The target is RecR, a bacterial protein involved in recombinational DNA repair. The site is a mostly helical surface where nonpolar side chains lie among glycines and a few charged residues.

RecR sequence: MNPYPKPLRDLIAQLKRLPGVGEKTATRLALFILSDSNGLAETLSRSLQNVHDNIRLCSVCFNLTDTSRCSICQDPNRDSSLICVVEEPSDVLAIETAHAYRGIYHVLHGLISPMSGIGPEDIKLPELMERLKRSHVSEVIVATNPSVEGEGTFHYIEKLITDGGFEAKVSRIALGIPMGGELKYMDQVTLASALRYRRIVKDK

Starting minibinder, 77 residues: MSEALRLIQEAAQKLDALGVDSEAYRDAFFYLILGQMGSDKYWDMADAALRRLMREPGLRERAEELRRILRRIRRAR

Predicted structure:
């Protein structure tokens, strides 16, 4: 039996529901929140409620937003003819942090995954195809991660666009060895992808 | 989840359980994804990959089981 008073036991139990949070971590976090003199319990509670109440999916690209259209989709300085397709909202943040992309996004919220029972209709793929019918898009950049599901989803999208007669180019984000990385520490999928998509620098 | 999708998931799980990493295995898995577009050619390619797996030592019965599941997927569509 946990010796703490019930309100504290209940908080620890809720924190343990979070991935990667076990008994010791949840207890440490709960005790820290209890001891904080700057109102952390109140501000954390409000933030949790605010996220639950106000975060939604952008009606255009399905990124996380608190408005009907996200700030990226509303930005007139963005090239709306370039769509970068990503698996999840955290990928948008990763690409934006590189400060090298000026187009807009489409967030699939998953990959086609037979292993997980996830088909093409279970992700935002039909919505991507409707979006391509209704707007002028010059290029679709597929930036799914280098996994069997990520590559399979890329090829699925490429075939849909090609077979559908869309004029948009389809490209794949470059997959390669990270800067400063060492080959002997690379996982097999990453290394295989890098070799498969190698760039020929002397052609004949 | 549709019957076809449930059968596709079963096939993928059994394919992964074979514990091999061959070109035939990767092709079979890949064409389970593309077959969902609805073209029989991709299901034919999945079946061809499974036939190649049948030639590998110790895999014949399990690959034959996968081919039976594939036929059920095609009938369920």
């Amino acid at each position: 039996m946990n010796p703490y008073p019930k309100p504290l036991r209940d908080l620890i139990a809720q924190l343990k529901r979070l991935p990667g949070v076990g008994e010791k971590t949840a207890t440490r976090l709960a005790l820290f929140i209890l001891s904080d003199s700057n109102g952390l319990a109140e501000t954390l509670s409000r933030s949790l409620q605010n996220v639950h109440d106000n975060i939604r999916l952008c009606s255009v690209c399905f990124n996380l937003t608190d408005t009907s259209r996200c700030s990226i989709c509303q930005d007139p300085n963005r090239d709306s003819s370039l769509i970068c397709v990503v698996e999840e909202p955290s990928d948008v943040l990763a690409i934006e942090t590189a400060h090298a992309y000026r187009g807009i996004y489409h967030v699939l919220h998953g990959l086609i995954s037979p292993m997980s029972g996830i088909g093409p209709e279970d992700i935002k793929l039909p919505e991507l195809m409707e979006r391509l019918k209704r707007s002028h898009v010059s290029e679709v950049i597929v930036a799914t991660n280098p996994s069997v599901e990520g590559e399979g989803t890329f090829h699925y999208i490429e075939k849909l666009i090609t077979d559908g007669g869309f004029e948009a180019k389809v490209s794949r984000i470059a997959l390669g060895i990270p800067m400063g990385g060492e080959l002997k520490y690379m996982d097999q999928v990453t290394l295989a992808s890098a070799l498969r998509y190698r760039r020929i620098v002397k052609d004949k | 989840m549709s019957e076809a999708l449930r059968l596709i998931q079963e096939a993928a799980q059994k394919l992964d359980a074979l514990g091999v990493d061959s070109e035939a295995y990767r092709d079979a898995f890949f064409y389970l994804i593309l077959g969902q577009m609805g073209s029989d050619k991709y299901w034919d390619m999945a079946d061809a990959a499974l036939r190649r797996l049948m030639r590998e030592p110790g895999l014949r019965e399990r690959a034959e089981e996968l081919r039976r599941i594939l036929r059920r997927i095609r009938r369920a569509r």

Binder helix 1 lies along RecR's P114 to G119 stretch, while helix 2 spans from that stretch to RecR's V148 to L160. All structures here are models, and every effect on binding comes from calculation rather than experiment. Each round is compared with the parent sequence, the best design up to that point, and all mutations are in the binder.

Q: Round 1 makes F29->S and M37->R in helix 2. What happens?

A: The pair is predicted to diminish binding greatly. In the parent, F29 rests against RecR's M115 and V148, and M37 against its Y156, K159 and L160. The variant cannot be placed reliably. Polar replacements probably suit these largely nonpolar contacts poorly, though neither can be blamed individually.

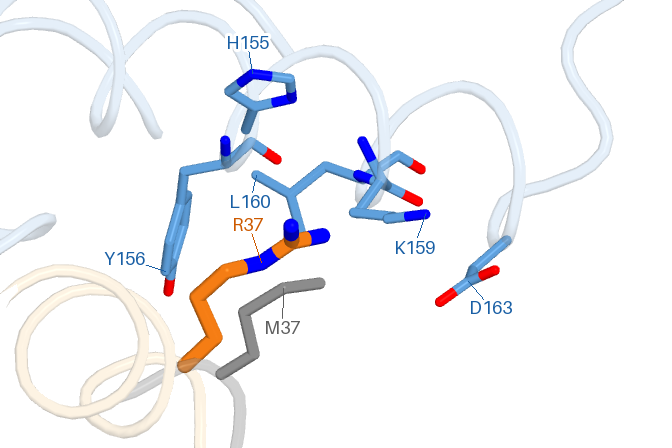
M37->R overlaid on the parent's pose near RecR's Y156, K159 and L160, with the old side chain gray, the new one orange and target residues blue. Dashes in these pictures mark polar contacts in a single prediction; the text follows the consensus of the predictions, so the two can differ.

Q: What does Q36->E, in helix 2, do in round 2?

A: It is predicted to diminish binding sharply. Q36 lies against RecR's P120, and the variant has no dependable bound model. Glutamate has nearly the same shape, so the likely cost is placing a charge against a proline ring.

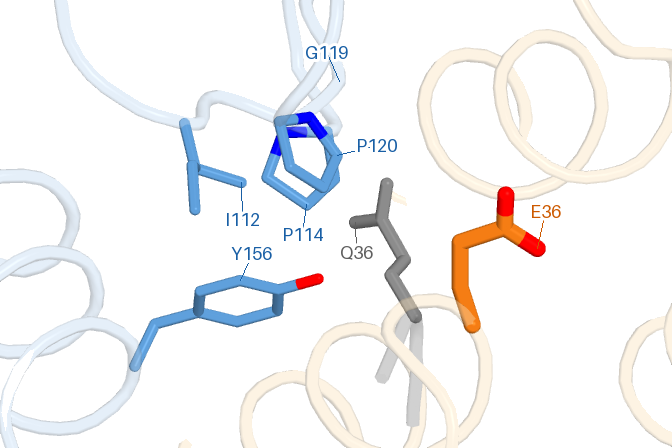
Q36->E overlaid on the parent's pose near RecR's P114, G119 and P120.

Q: How does M37->Y fare in round 3?

A: Binding is predicted to diminish greatly, and the binder's position becomes uncertain. A rigid ring may not fit where flexible methionine settles among RecR's Y156, K159 and L160.

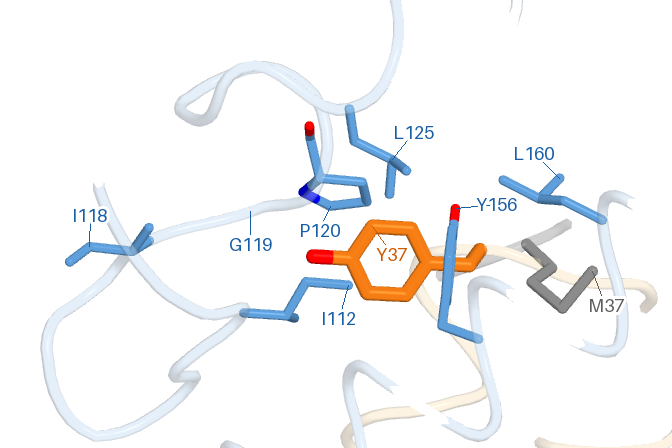
M37->Y overlaid on the parent's pose near RecR's P120, Y156 and L160.

Q: Round 4 tries F30->K in helix 2. With what result?

A: This mutation is predicted to boost binding and enters the parent sequence. F30 touched RecR's G152 and H155, whereas lysine keeps only H155. Binder F29 gains RecR's E149, binder L5 loses RecR's G119, and binder R26 comes near the similarly charged R196 of the target. A flexible, polar side chain may suit the spot beside H155, but these mixed changes give no clear explanation.

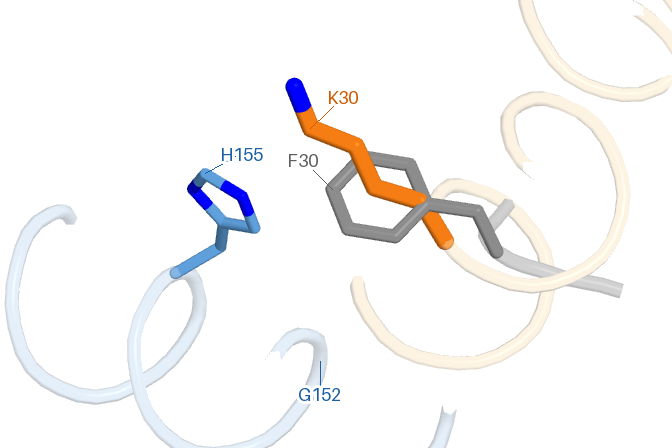
F30->K beside RecR's G152 and H155.

Q: What comes of F29->N with I33->V, both in helix 2, in round 5?

A: Together they are predicted to diminish binding severely. In the parent, F29 covers RecR's P114, M115, V148 and E149, and I33 meets its I112, P114, G152 and Y156. No trustworthy complex emerges, plausibly because both mutations remove nonpolar bulk from the middle of the interface.

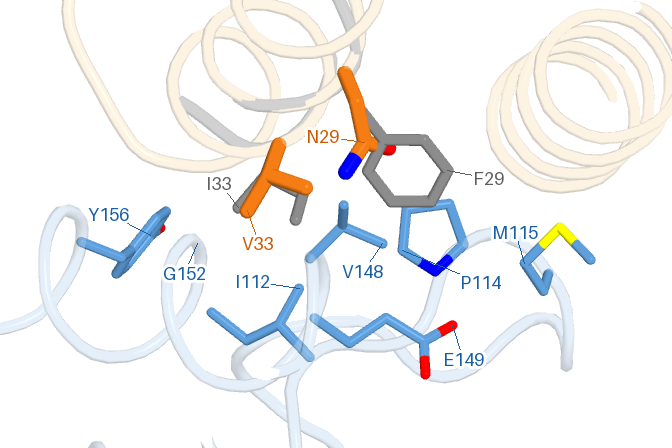
F29->N and I33->V overlaid on the parent's pose near RecR's P114, V148 and Y156.

Q: Round 6 combines L5->I in helix 1 with K30->A. What is the effect?

A: The combination is predicted to diminish binding greatly. L5 contacts RecR's G117 and K30 its H155, but the variant's placement is unresolved. Altered branching at position 5, lost reach at position 30, or both could be responsible.

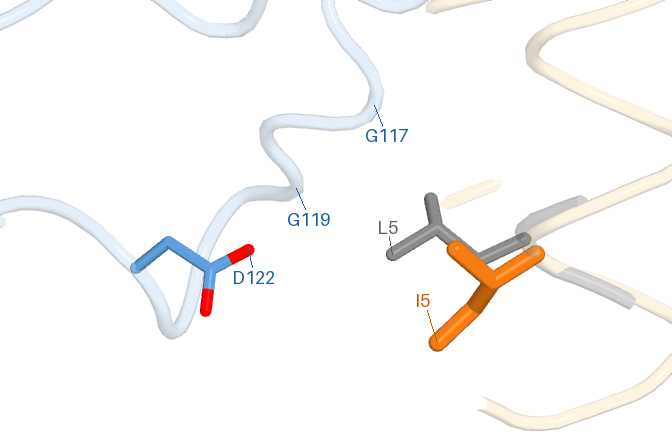
L5->I overlaid on the parent's pose near RecR's G117, G119 and D122.

Q: What about F29->L alone, in round 7?

A: It is predicted to diminish binding steeply, leaving no reliable bound arrangement. Leucine is still hydrophobic, which suggests that RecR's surface around P114, M115 and V148 calls for phenylalanine's broad, flat ring.

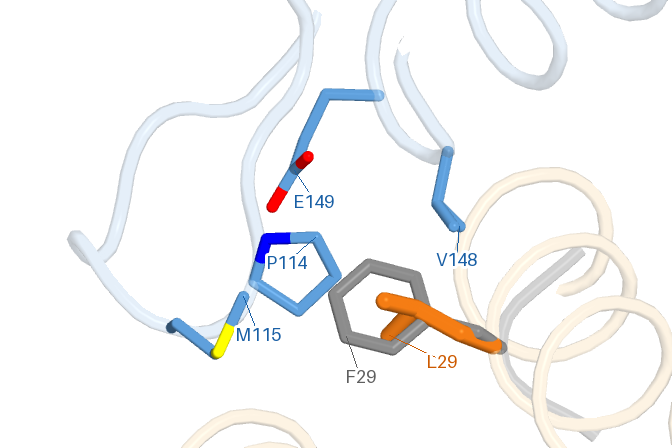
F29->L among RecR's P114, M115, V148 and E149.

Q: And F29->W, in round 8?

A: Tryptophan is predicted to diminish binding, though less than leucine. It keeps RecR's M115 and V148 but loses P114 and E149, and binder M1 and Q9 also give up contacts. The larger ring may preserve some packing while nudging helix 1 away.

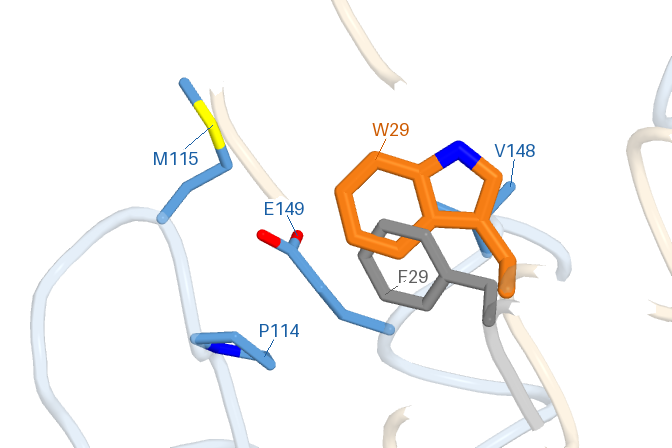
F29->W among RecR's P114, M115, V148 and E149.

Q: Round 9 puts A12->S in helix 1. How does it do?

A: Binding is predicted to diminish greatly. Serine touches RecR's P114 and M115 just as alanine does, yet binder M1, F29 and Q36 lose RecR's G117, E149 and P120, respectively. An added hydroxyl in this close, nonpolar spot may shift how the whole binder sits.

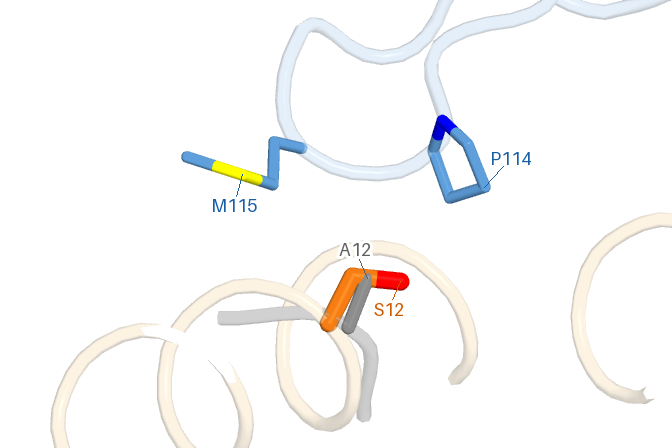
A12->S beside RecR's P114 and M115.

Q: What follows from I8->F, in helix 1, in round 10?

A: The mutation is predicted to diminish binding sharply. I8 leans on RecR's P114, and the variant has no convincing docked position. Phenylalanine is probably too bulky for that space.

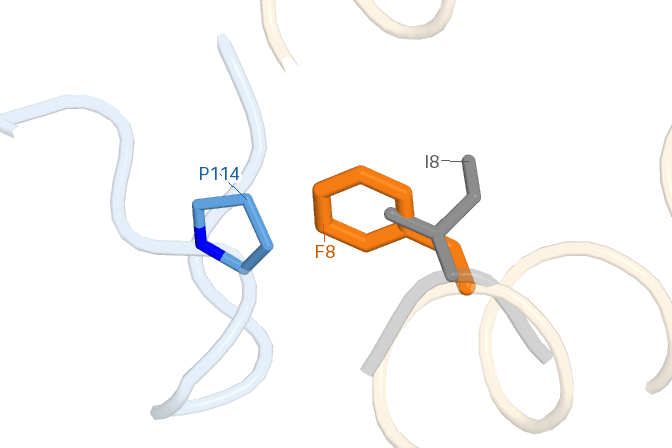
I8->F overlaid on the parent's pose beside RecR's P114.

Q: Round 11 tests I33->N. What is the outcome?

A: It is predicted to diminish binding greatly, and the complex cannot be modelled with confidence. Asparagine would put a polar amide against RecR's I112, P114, G152 and Y156, where it probably sheds water without finding good hydrogen-bond partners.

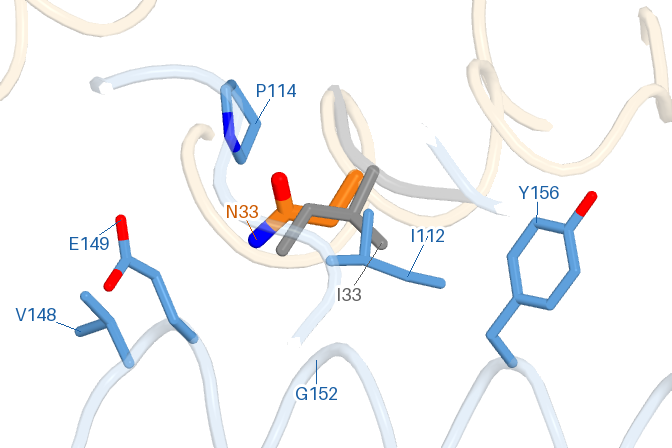
I33->N overlaid on the parent's pose near RecR's I112, P114, G152 and Y156.

Q: Round 12 pairs A12->G with M37->L. What happens?

A: The pair is predicted to boost binding, and both mutations join the parent sequence. Glycine only grazes RecR's P114 and M115, where alanine made fuller contact, while leucine keeps methionine's partners Y156, K159 and L160. Binder L32 now reaches RecR's P114. Binder Q9 trades P114 for RecR's S116 and loses its hydrogen bond to the M115 backbone. Glycine may make room, or leucine may fit more snugly, but their contributions cannot be separated.

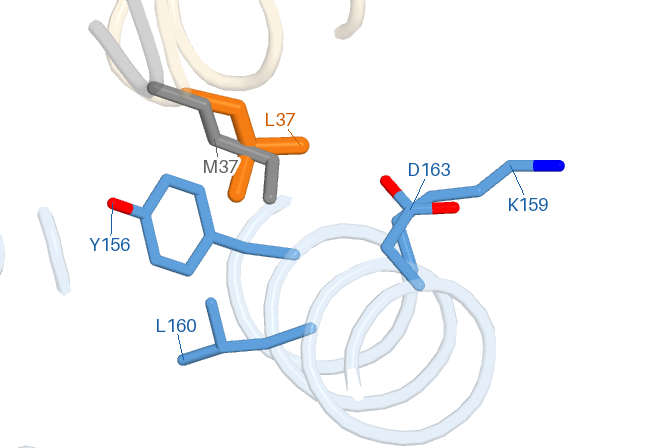
M37->L beside RecR's Y156, K159 and L160.

Q: How does Q13->L, in helix 1, fare in round 13?

A: It is predicted to boost binding and is carried forward. Leucine cannot make glutamine's hydrogen bond to the backbone of RecR's M115, but it still lies against that residue, and binder Q9 regains its own bond to the same backbone. The likely benefit is a more hydrophobic neighbor for the methionine with a polar anchor still in place.

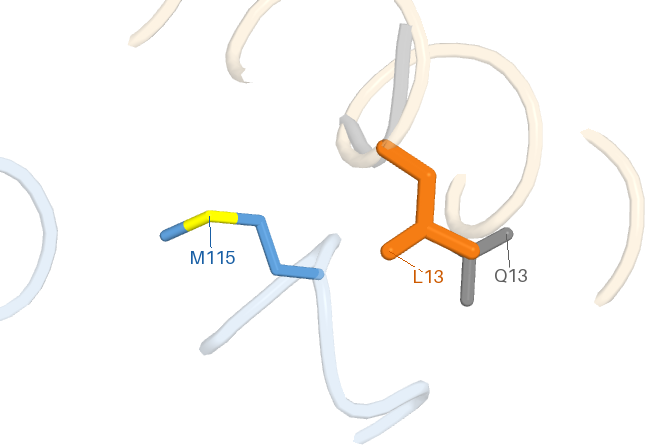
Q13->L beside RecR's M115.

Q: What do F29->V and K30->L do in round 14?

A: They are predicted to diminish binding severely. Valine retains RecR's M115 and V148 but loses P114. Where lysine rested on RecR's H155, leucine only brushes it, V148 and G152. In helix 1, L5 loses RecR's G117, and both Q9's hydrogen bond and L13's contact with RecR's M115 disappear. Losing the ring is a plausible cause, given round 7, but K30->L may contribute.

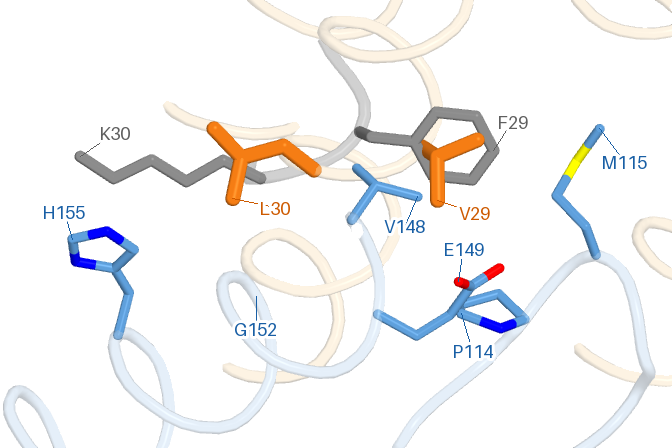
F29->V and K30->L near RecR's P114, M115, V148 and H155.

Q: Round 15 makes D16->H in helix 1 and Y42->F in helix 3. With what result?

A: These mutations are predicted to diminish binding. Position 16 still touches RecR's M115 and position 42 its K159, so the contacts do not explain the decline. The lost charge or the lost hydroxyl could matter.

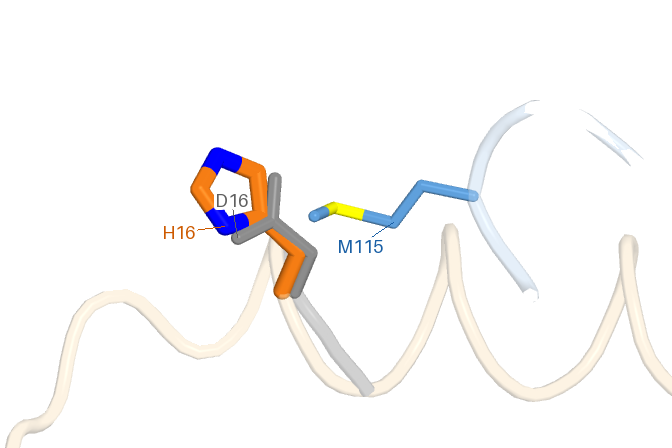
D16->H beside RecR's M115.

Q: What comes of L34->E with Q36->S, both in helix 2, in round 16?

A: Binding is predicted to diminish greatly. In the parent, L34 sits on RecR's H155 and Y156, and Q36 on its P120. The variant finds no reliable placement, perhaps because glutamate brings charge to a hydrophobic contact, serine is too short, or both.

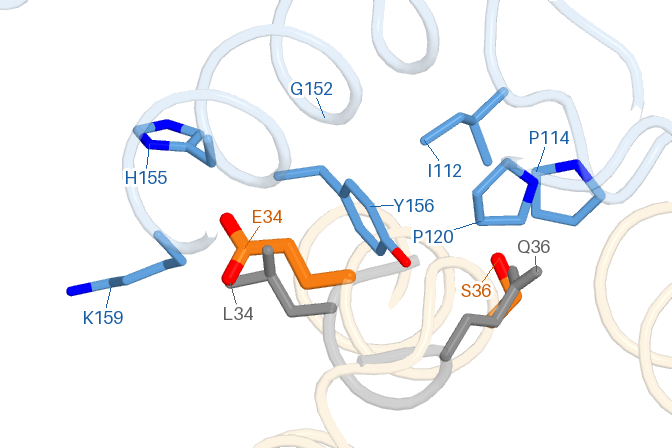
L34->E and Q36->S overlaid on the parent's pose near RecR's P120, H155 and Y156.

Q: Which design ranks highest overall?

A: The round 13 design does. Its mutations, A12->G, Q13->L, F30->K and M37->L, are together predicted to boost binding greatly over the start, and its interface is modelled with confidence.

Its sequence: MSEALRLIQEAGLKLDALGVDSEAYRDAFKYLILGQLGSDKYWDMADAALRRLMREPGLRERAEELRRILRRIRRAR

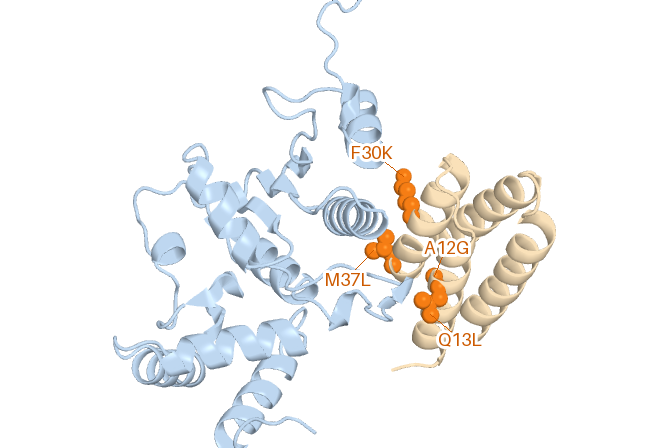
The whole final complex, with RecR pale blue, the binder pale orange and side chains that differ from the start as orange spheres.

Q: What does RecR want from a binder?

A: The predictions favor a closely fitted hydrophobic center around RecR's P114 and M115, supplied by binder I8, L13, F29, L32 and I33. Phenylalanine at 29 outranks both leucine and tryptophan, and position 33 favors isoleucine over a polar amide. Binder L34 and L37 extend the nonpolar face along RecR's H155 to L160.

Around that center, they favor neutral glutamine at binder position 36 and lysine over phenylalanine at 30, with Q9 hydrogen bonding to RecR's M115 backbone in the best model. Position 12 appears to need very little bulk, although glycine is tested only alongside M37->L. They argue against aromatic rings at 8 and 37, a hydroxyl at 12, a negative charge at 36, and every tested replacement of F29.